A nanobody against a protein N-terminal glutamine amidohydrolase

A binder at this site has to pair with exposed backbone and cover aromatic side chains while accommodating the charged residues beside them. The target is the protein N-terminal glutamine amidohydrolase of a Candidatus Melainabacteria bacterium, and the binder is a 124-residue nanobody. Every structure here, and every gain, loss or tie, is a computed estimate rather than a measurement.

Target sequence: MGTVVFFETPMNREAYNYAPFYCEENIWHLCQEADFRAYDRSVVLISNPRSTCALWHQRARRAENEPVLWDYHVIMLFKKQGWKVFDLDTLLPTPTPVVEYLRGTFGELAVPDEFRPLFRVIDADEFVKVFSSDRSHMKNPDGSWHVPPPPWPAIERNERSNLMDLIDMEKKNVGQVMDLFQLEVAFTTDF

Starting nanobody: QVQLQESGGGLVQPGGSLRLSCAASGRTFSSYAMGWFRQAPGKGREFVASIKYDGDYTDYTDSVKGRFTISRDNAKNTMYLQMNNLKPEDTATYYCARNKPHILTFTDDTVDHWGQGTQVTVSS

Folding the sequences together gives this model.
Amino acid sequence: MGTVVFFETPMNREAYNYAPFYCEENIWHLCQEADFRAYDRSVVLISNPRSTCALWHQRARRAENEPVLWDYHVIMLFKKQGWKVFDLDTLLPTPTPVVEYLRGTFGELAVPDEFRPLFRVIDADEFVKVFSSDRSHMKNPDGSWHVPPPPWPAIERNERSNLMDLIDMEKKNVGQVMDLFQLEVAFTTDF
Amino acid sequence: QVQLQESGGGLVQPGGSLRLSCAASGRTFSSYAMGWFRQAPGKGREFVASIKYDGDYTDYTDSVKGRFTISRDNAKNTMYLQMNNLKPEDTATYYCARNKPHILTFTDDTVDHWGQGTQVTVSS
Repeated sequence: MGTVVFFETPMNREAYNYAPFYCEENIWHLCQEADFRAYDRSVVLISNPRSTCALWHQRARRAENEPVLWDYHVIMLFKKQGWKVFDLDTLLPTPTPVVEYLRGTFGELAVPDEFRPLFRVIDADEFVKVFSSDRSHMKNPDGSWHVPPPPWPAIERNERSNLMDLIDMEKKNVGQVMDLFQLEVAFTTDF
Repeated sequence: QVQLQESGGGLVQPGGSLRLSCAASGRTFSSYAMGWFRQAPGKGREFVASIKYDGDYTDYTDSVKGRFTISRDNAKNTMYLQMNNLKPEDTATYYCARNKPHILTFTDDTVDHWGQGTQVTVSS
């Protein structure tokens, strides 16, 4: 126990605040957990112009070697002996070293362009401060919910929700939009 | 609660065509990816086709590519499956399916609501 760092047991959604299909709110809370607050952290929103991103090793897969298509997804990166990824929906051991995560999740070479991801990378403290959602994207026109809302209050930081703007990879906004190569370089360079 | 109702099934000769419809109760359709599954007697339910909520992405199982076309009309809360060049192996009960939010890949576990099914029989 002395100099041997005990690793947290790989944690699924039950260890932290988790609401299925509210990945942006799950990550908003995760960034503020005591377990992660002492580390450099980035929030990464994953989408593309077609809203059809292919991710491998996801819980919702149809078969072992098949991808899941997401319209968007949100993950946290944190720096603890290198950059690691916390993806609440991955089947990879979590947290995962960033290179292993990127290659395991996005490494398929034959992916058509319409399924390739773009990444909006935002400093975690900035994301926590600016993120705002009234959850309108999860409401039907009659006001009922697509799925039950989280048990915590909506994260409304200003008069206007910005989730849809943050997942639009063609729109200039907070953070920086990267492709897969740029993302790997950004989180494997130790300068 | 969401209600999904299939229609348009029936008996058809090999090489024939049918068009299936799936009408959704009118308040939830346009926000969801929708799909078709089918189940032949004595077999498991299998994915046939899916369509994204805005209609700009479709997927098909290999055995129906080029013969089946999925489409949707969000103003009418209706999804369609145009089935051309039907074969005896297409004989099955066809189910309309609504997927969980944000996930465009369809499995039995990602579907949150099923229709009652409509029978398609292709006589040999």

Numbering is sequential along each chain, with no antibody scheme applied. At the start, the binder's CDR3 runs along the target's Leu69 to Asp71 and reaches Phe21, CDR2 meets the target's Arg50 to Thr52, and CDR1 lies by its Asn140 and His146. Each variant is compared with the parent sequence, meaning the best design up to that point.

Thr110Asn replaces a CDR3 threonine that only grazes the target's Ala60. The change seems to help predicted binding, and it enters the parent sequence. Asn110 hydrogen-bonds to the backbone of Ala60, probably because its amide reaches farther than the threonine hydroxyl.

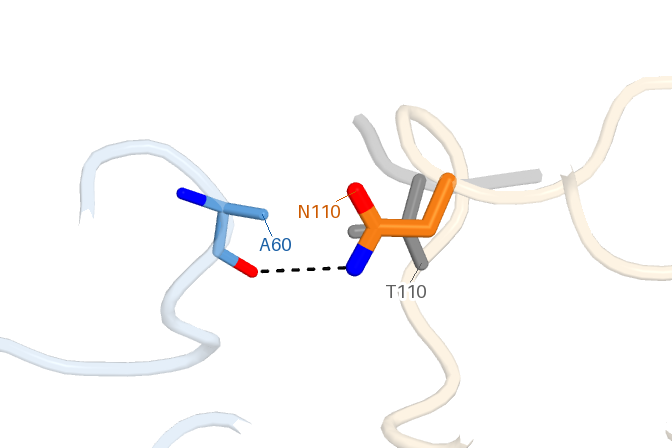
Thr110Asn beside the target's Ala60, with the old side chain gray, the new one orange and the target blue. The close-ups each come from a single predicted structure, whose polar contacts are dashed; the text goes by what most predictions agree on, which may be fewer bonds.

Lys52Leu/Asn110Trp alters that asparagine and a CDR2 lysine that bonds to the backbone of the target's Arg50 and rests on Ser51 and Thr52. With this pair present, the modelled hold loosens sharply, so the parent sequence stays. Trp110 keeps the Ala60 bond and adds contact with the target's Phe21, but Leu52 retains only Thr52, and the binder's Tyr53, Asp56 and Tyr57 all lose contacts. A less well anchored CDR2 is a plausible cause, though the tryptophan may contribute.

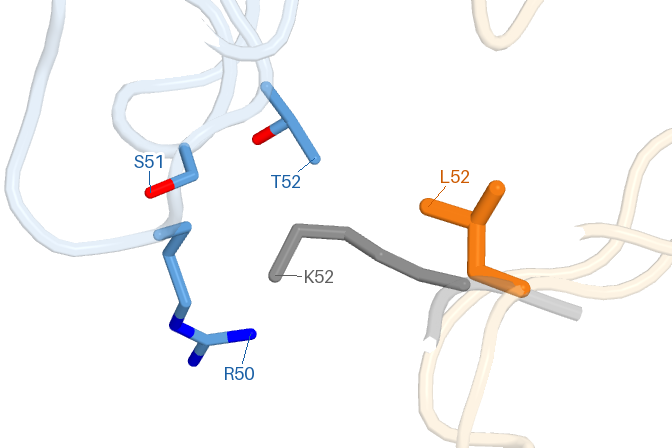
Lys52Leu with the target's Arg50, Ser51 and Thr52.

His102Ile changes a CDR3 residue that lies against the target's Phe21, Trp70 and Tyr72, pairs backbone to backbone with Asp71, and also hydrogen-bonds to Asp71 and Tyr72. One would expect this variant to bind far more weakly than the parent sequence, and it is dropped. It has no reliable pose, so blaming the loss of histidine's polar ring is only a guess.

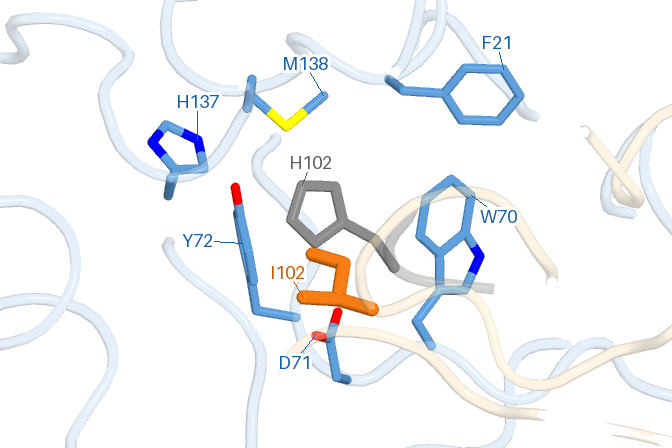
His102Ile overlaid on the parent's pose, among the target's Phe21, Trp70, Asp71 and Tyr72.

Tyr32Ser/Tyr53Asn removes two binder tyrosines, which pack against and hydrogen-bond to the target's His146 and Asp71, respectively. The change seems to do little to predicted binding and is not kept. Ser32 hardly reaches His146 and Asn53 has no lasting partner, while the binder's Asn99 and Pro101 pick up His146. Either the tyrosines contribute little or these new contacts compensate.

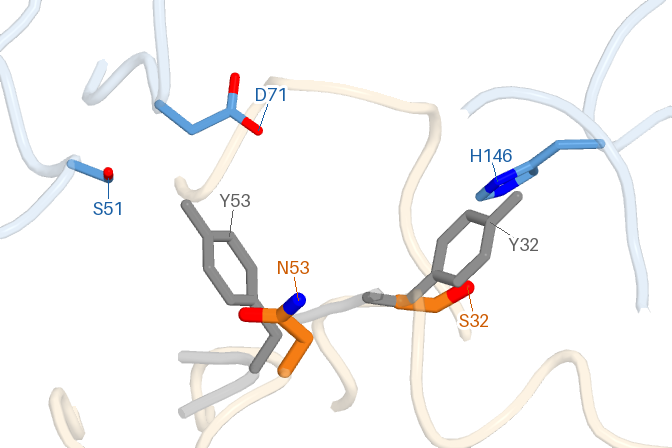
Tyr32Ser/Tyr53Asn with the target's Ser51, Asp71 and His146.

Arg27Met/Tyr32Leu changes the same CDR1 tyrosine on the target's His146, along with an arginine resting on the target's Pro141. With both in place, the computed hold tightens, and this becomes the parent sequence. Leu32 covers His146 without a hydrogen bond, Met27 brushes Asn140 and Pro141, and the binder's Thr28 gains a bond to the backbone of the target's Lys139. CDR1 may settle better against this loop, but neither substitution can be credited alone.

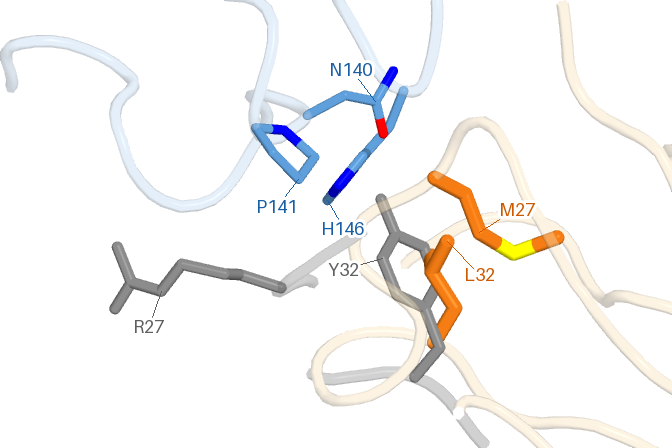
Arg27Met/Tyr32Leu with the target's Asn140, Pro141 and His146.

Lys100Asn/His102Arg replaces a CDR3 lysine lying on the target's Phe21 and the histidine bonded to its Asp71 and Tyr72. This variant is expected to bind about as tightly as the parent sequence, which stands. Arg102 forms a salt bridge with Asp71 and bonds to the backbone of Phe21 and Tyr72, while Asn100 touches Phe21 and Val147 of the target. The binder's Thr28 and Lys52 lose their bonds to the target backbone, which may offset the gains.

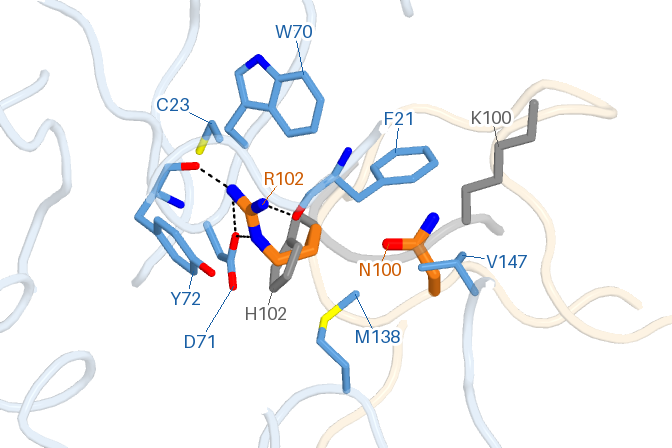
Lys100Asn/His102Arg with the target's Phe21, Trp70, Asp71, Tyr72 and Val147.

His102Met/Thr105Ile pairs another replacement of that histidine with one of a CDR3 threonine that touches the target's Arg62 and Val68 and bonds to the backbone of Leu69. The change appears to hurt predicted binding badly and is discarded. Met102 keeps the aromatic contacts and backbone pairing, and Ile105 packs well, but the side-chain hydrogen bonds at both positions vanish. Covering the target's Leu69 backbone without a polar partner could be costly, though the two effects cannot be separated.

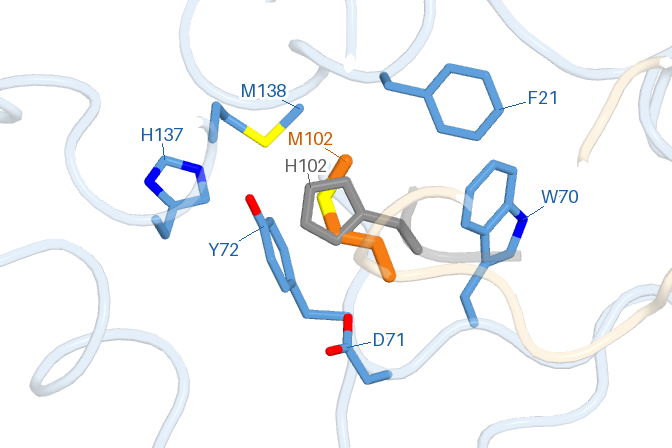
His102Met among the target's Phe21, Trp70, Asp71 and Tyr72.

Lys100Ala/His102Ile shortens the binder lysine on the target's Phe21 and again puts isoleucine in place of the histidine by Asp71. Provided both are present, the modelled hold tightens, and the pair joins the parent sequence. Ala100 still touches Phe21. Ile102 sits against the target's Phe21, Trp70 and Tyr72 and keeps the backbone pairing with Asp71, while the binder's Arg98 gains bonds to Asn140 and His146. Since His102Ile fared so poorly before, context evidently matters. The smaller neighbour at 100 may let CDR3 seat differently, but CDR1 has also changed since then, and alanine is never tested alone.

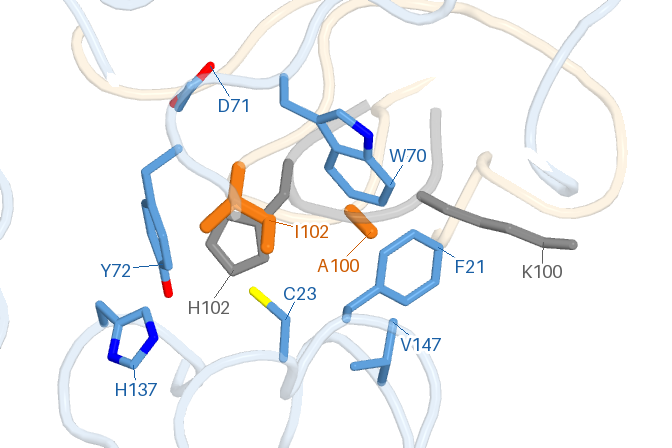
Lys100Ala/His102Ile with the target's Phe21, Trp70, Asp71, Tyr72 and Val147.

Phe106Ile replaces a CDR3 ring that only skims the target's Arg62. One would expect weaker binding from this variant, and the parent sequence is retained. The backbone of Ile106 bonds to Arg62, and the binder's Asp54 gains a salt bridge to the target's Arg50, so the contacts do not explain the loss. The phenylalanine may support the shape of its own loop.

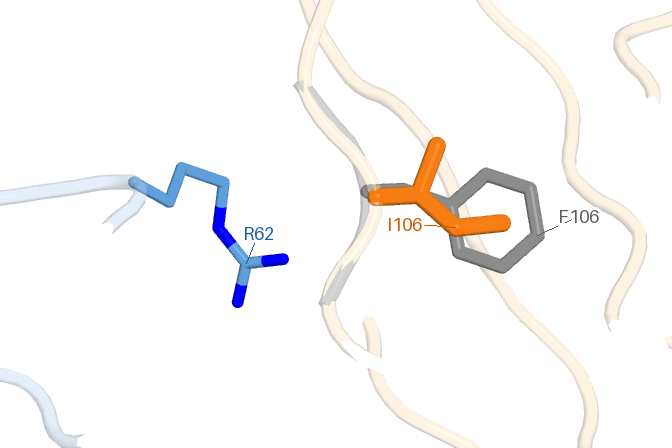
Phe106Ile beside the target's Arg62.

Leu32His/Thr105Glu alters the binder leucine on the target's His146 and the threonine that touches Val68 and bonds to the Leu69 backbone. The change seems to hurt predicted binding severely and is set aside. No trustworthy pose emerges. Glutamate cannot donate a hydrogen bond as threonine does, which is one possible cause, but the histidine cannot be cleared.

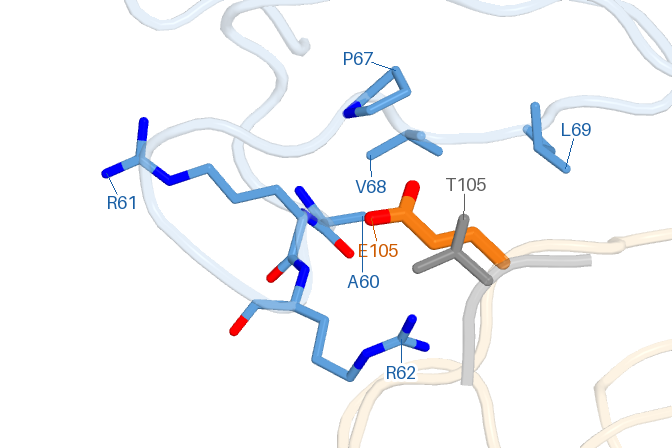
Thr105Glu overlaid on the parent's pose, near the target's Arg62, Val68 and Leu69.

Leu32Arg changes only the CDR1 leucine covering the target's His146. With it, the computed hold loosens, so leucine stays. Arg32 packs against His146 and hydrogen-bonds to it, but the binder's Arg98 and Asp112 lose their own bonds to that residue. The newcomer seems to displace existing partners.

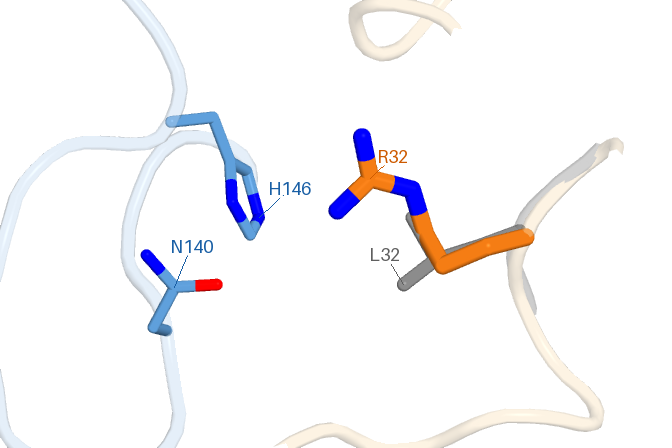
Leu32Arg with the target's Asn140 and His146.

Asp112Leu replaces one of those partners, a CDR3 aspartate that touches and hydrogen-bonds to the target's His146. This variant is expected to bind more weakly than the parent sequence and is not adopted. Leu112 lies against the target's His146 and Val147, but the bond is gone, as is the contact between the binder's Val2 and the target's Asn140. Extra nonpolar contact apparently does not repay the lost polar one.

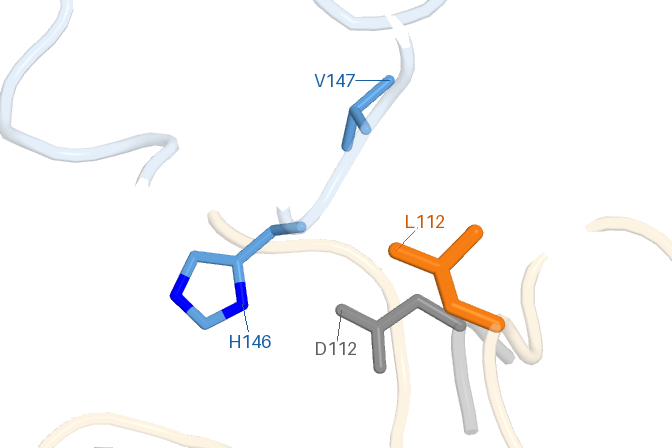
Asp112Leu with the target's His146 and Val147.

Thr105Asn changes the binder threonine that meets the target's Val68 and Leu69 backbone. The change appears to hurt predicted binding, and threonine remains. Asn105 keeps both interactions and adds a bond to the backbone of the target's Ala60, so the contacts offer no clear explanation. Threonine's branched shape may better suit the extended backbone here.

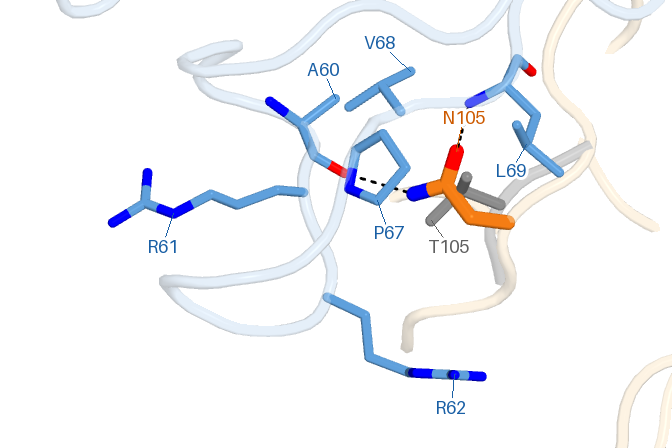
Thr105Asn with the target's Ala60, Val68 and Leu69.

Ala100Arg/Ile102Arg replaces the binder alanine on the target's Phe21 and the isoleucine against Phe21, Trp70 and Tyr72. With both arginines present, the modelled hold loosens greatly, and the parent sequence is unchanged. Arg100 touches the target's Phe21 and Val147, while Arg102 forms a salt bridge with Asp71 but no longer packs on Phe21. Arginine at 102 was tolerated beside Asn100, so the likelier trouble is bulk and charge at 100, or two positive charges close together near the binder's Arg98.

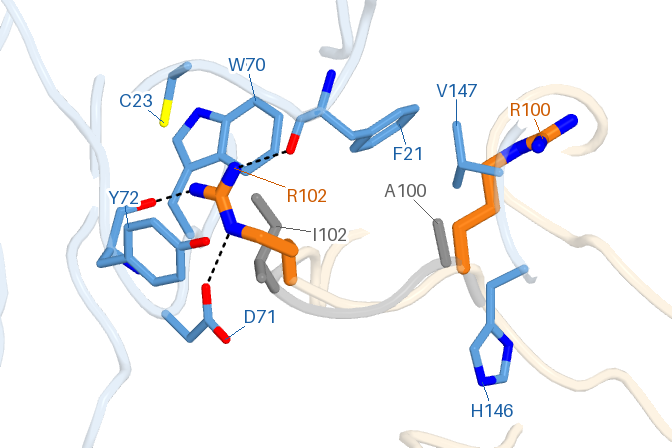
Ala100Arg/Ile102Arg with the target's Phe21, Trp70, Asp71, Tyr72 and Val147.

Asp59Glu/Phe106Trp enlarges two binder residues by the target's Arg62, an aspartate that forms a salt bridge with it and the phenylalanine that skims it. One would expect this variant to bind more weakly, and it is passed over. Glu59 keeps the salt bridge and Trp106 remains marginal, so the contacts leave the decline unexplained.

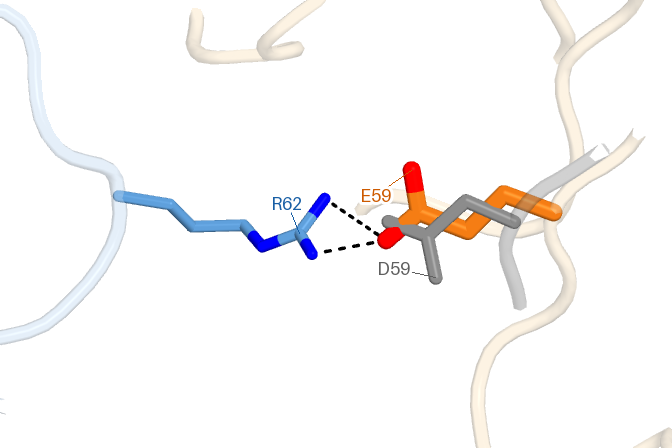
Asp59Glu beside the target's Arg62.

Tyr53Lys/Ile103Trp changes a CDR2 tyrosine that now only brushes the target's Arg50, Ser51 and Asp71, and a CDR3 isoleucine nestled against its Phe21, Val68 and Trp70. The change seems to do great harm to predicted binding and is rejected. The model finds no dependable pose. Tryptophan may be too large for this space, although the lysine could also be responsible.

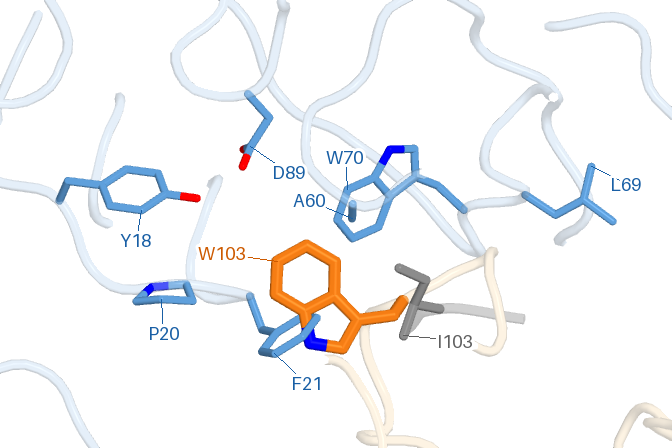
Ile103Trp overlaid on the parent's pose, among the target's Phe21, Ala60, Leu69 and Trp70.

Tyr53Arg/Phe106Gln replaces two lightly engaged binder aromatics, the tyrosine near the target's Arg50 and the phenylalanine near Arg62. With this pair, the computed hold loosens markedly, so the parent sequence stands. The binder shifts position, neither new residue finds a stable partner, and its Lys52 loses the bond to the Arg50 backbone. Positive charge near Arg50 or lost support within CDR3 could each be the cause.

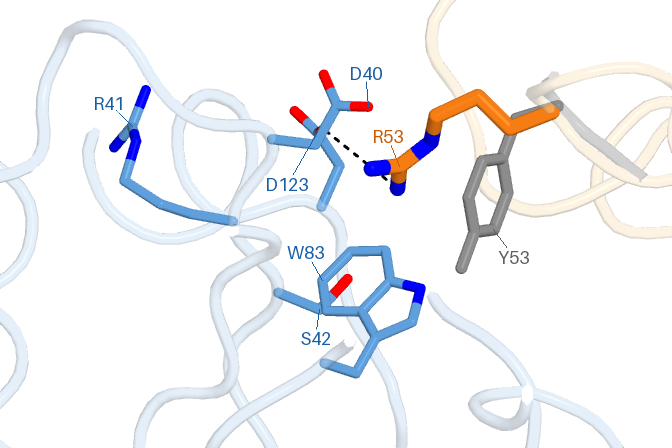
Tyr53Arg, with the old binder laid onto the variant's pose, and the target's Asp40, Arg41, Ser42, Trp83 and Asp123.

The best design overall is Arg27Met/Tyr32Leu/Lys100Ala/His102Ile/Thr110Asn. It is predicted to bind far better than the starting nanobody, and its interface is modelled with confidence.

Final nanobody: QVQLQESGGGLVQPGGSLRLSCAASGMTFSSLAMGWFRQAPGKGREFVASIKYDGDYTDYTDSVKGRFTISRDNAKNTMYLQMNNLKPEDTATYYCARNAPIILTFTDDNVDHWGQGTQVTVSS

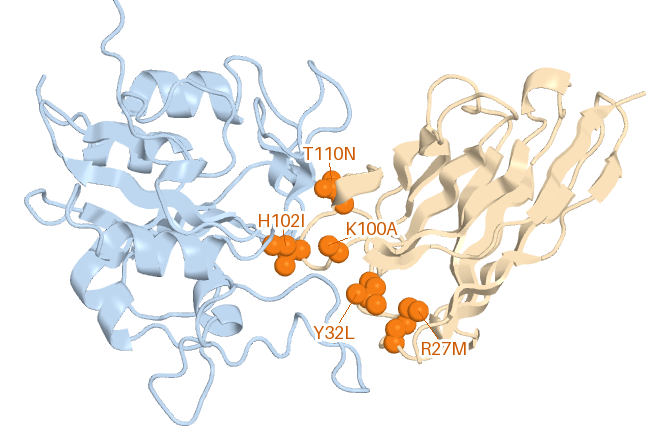
The whole final complex, with the target pale blue, the binder pale orange and side chains that differ from the start as orange spheres.

The predictions favor a CDR3 that pairs its backbone at positions 102 and 104 with the target's Asp71 and Leu69, and covers the target's Phe21, Val68, Trp70 and Tyr72 with isoleucines at 102 and 103. Ile102 is favored only in a design that also has Ala100 and the altered CDR1. Thr105 and Asn110 supply compact polar side chains for the target's backbone at Leu69 and Ala60. Around the target's His146, the preferred arrangement is nonpolar cover from Leu32, which arrived with Met27, and hydrogen bonds from Arg98 and Asp112. On the flanks, the binder's Lys52 bonds to the backbone of the target's Arg50, while Asp56 and Asp59 pair with the charges of Arg50 and Arg62.

The predictions argue against arginine at binder position 32, arginines at both 100 and 102, and leucine in place of Asp112. Every variant that replaces Thr105 or Phe106 loses ground, even though the phenylalanine hardly meets the target. Positive charge at 53, tryptophan at 103 and removal of Lys52 are also suspect, on the weaker evidence of paired substitutions. At this site, an added hydrogen bond or salt bridge does not by itself predict tighter binding.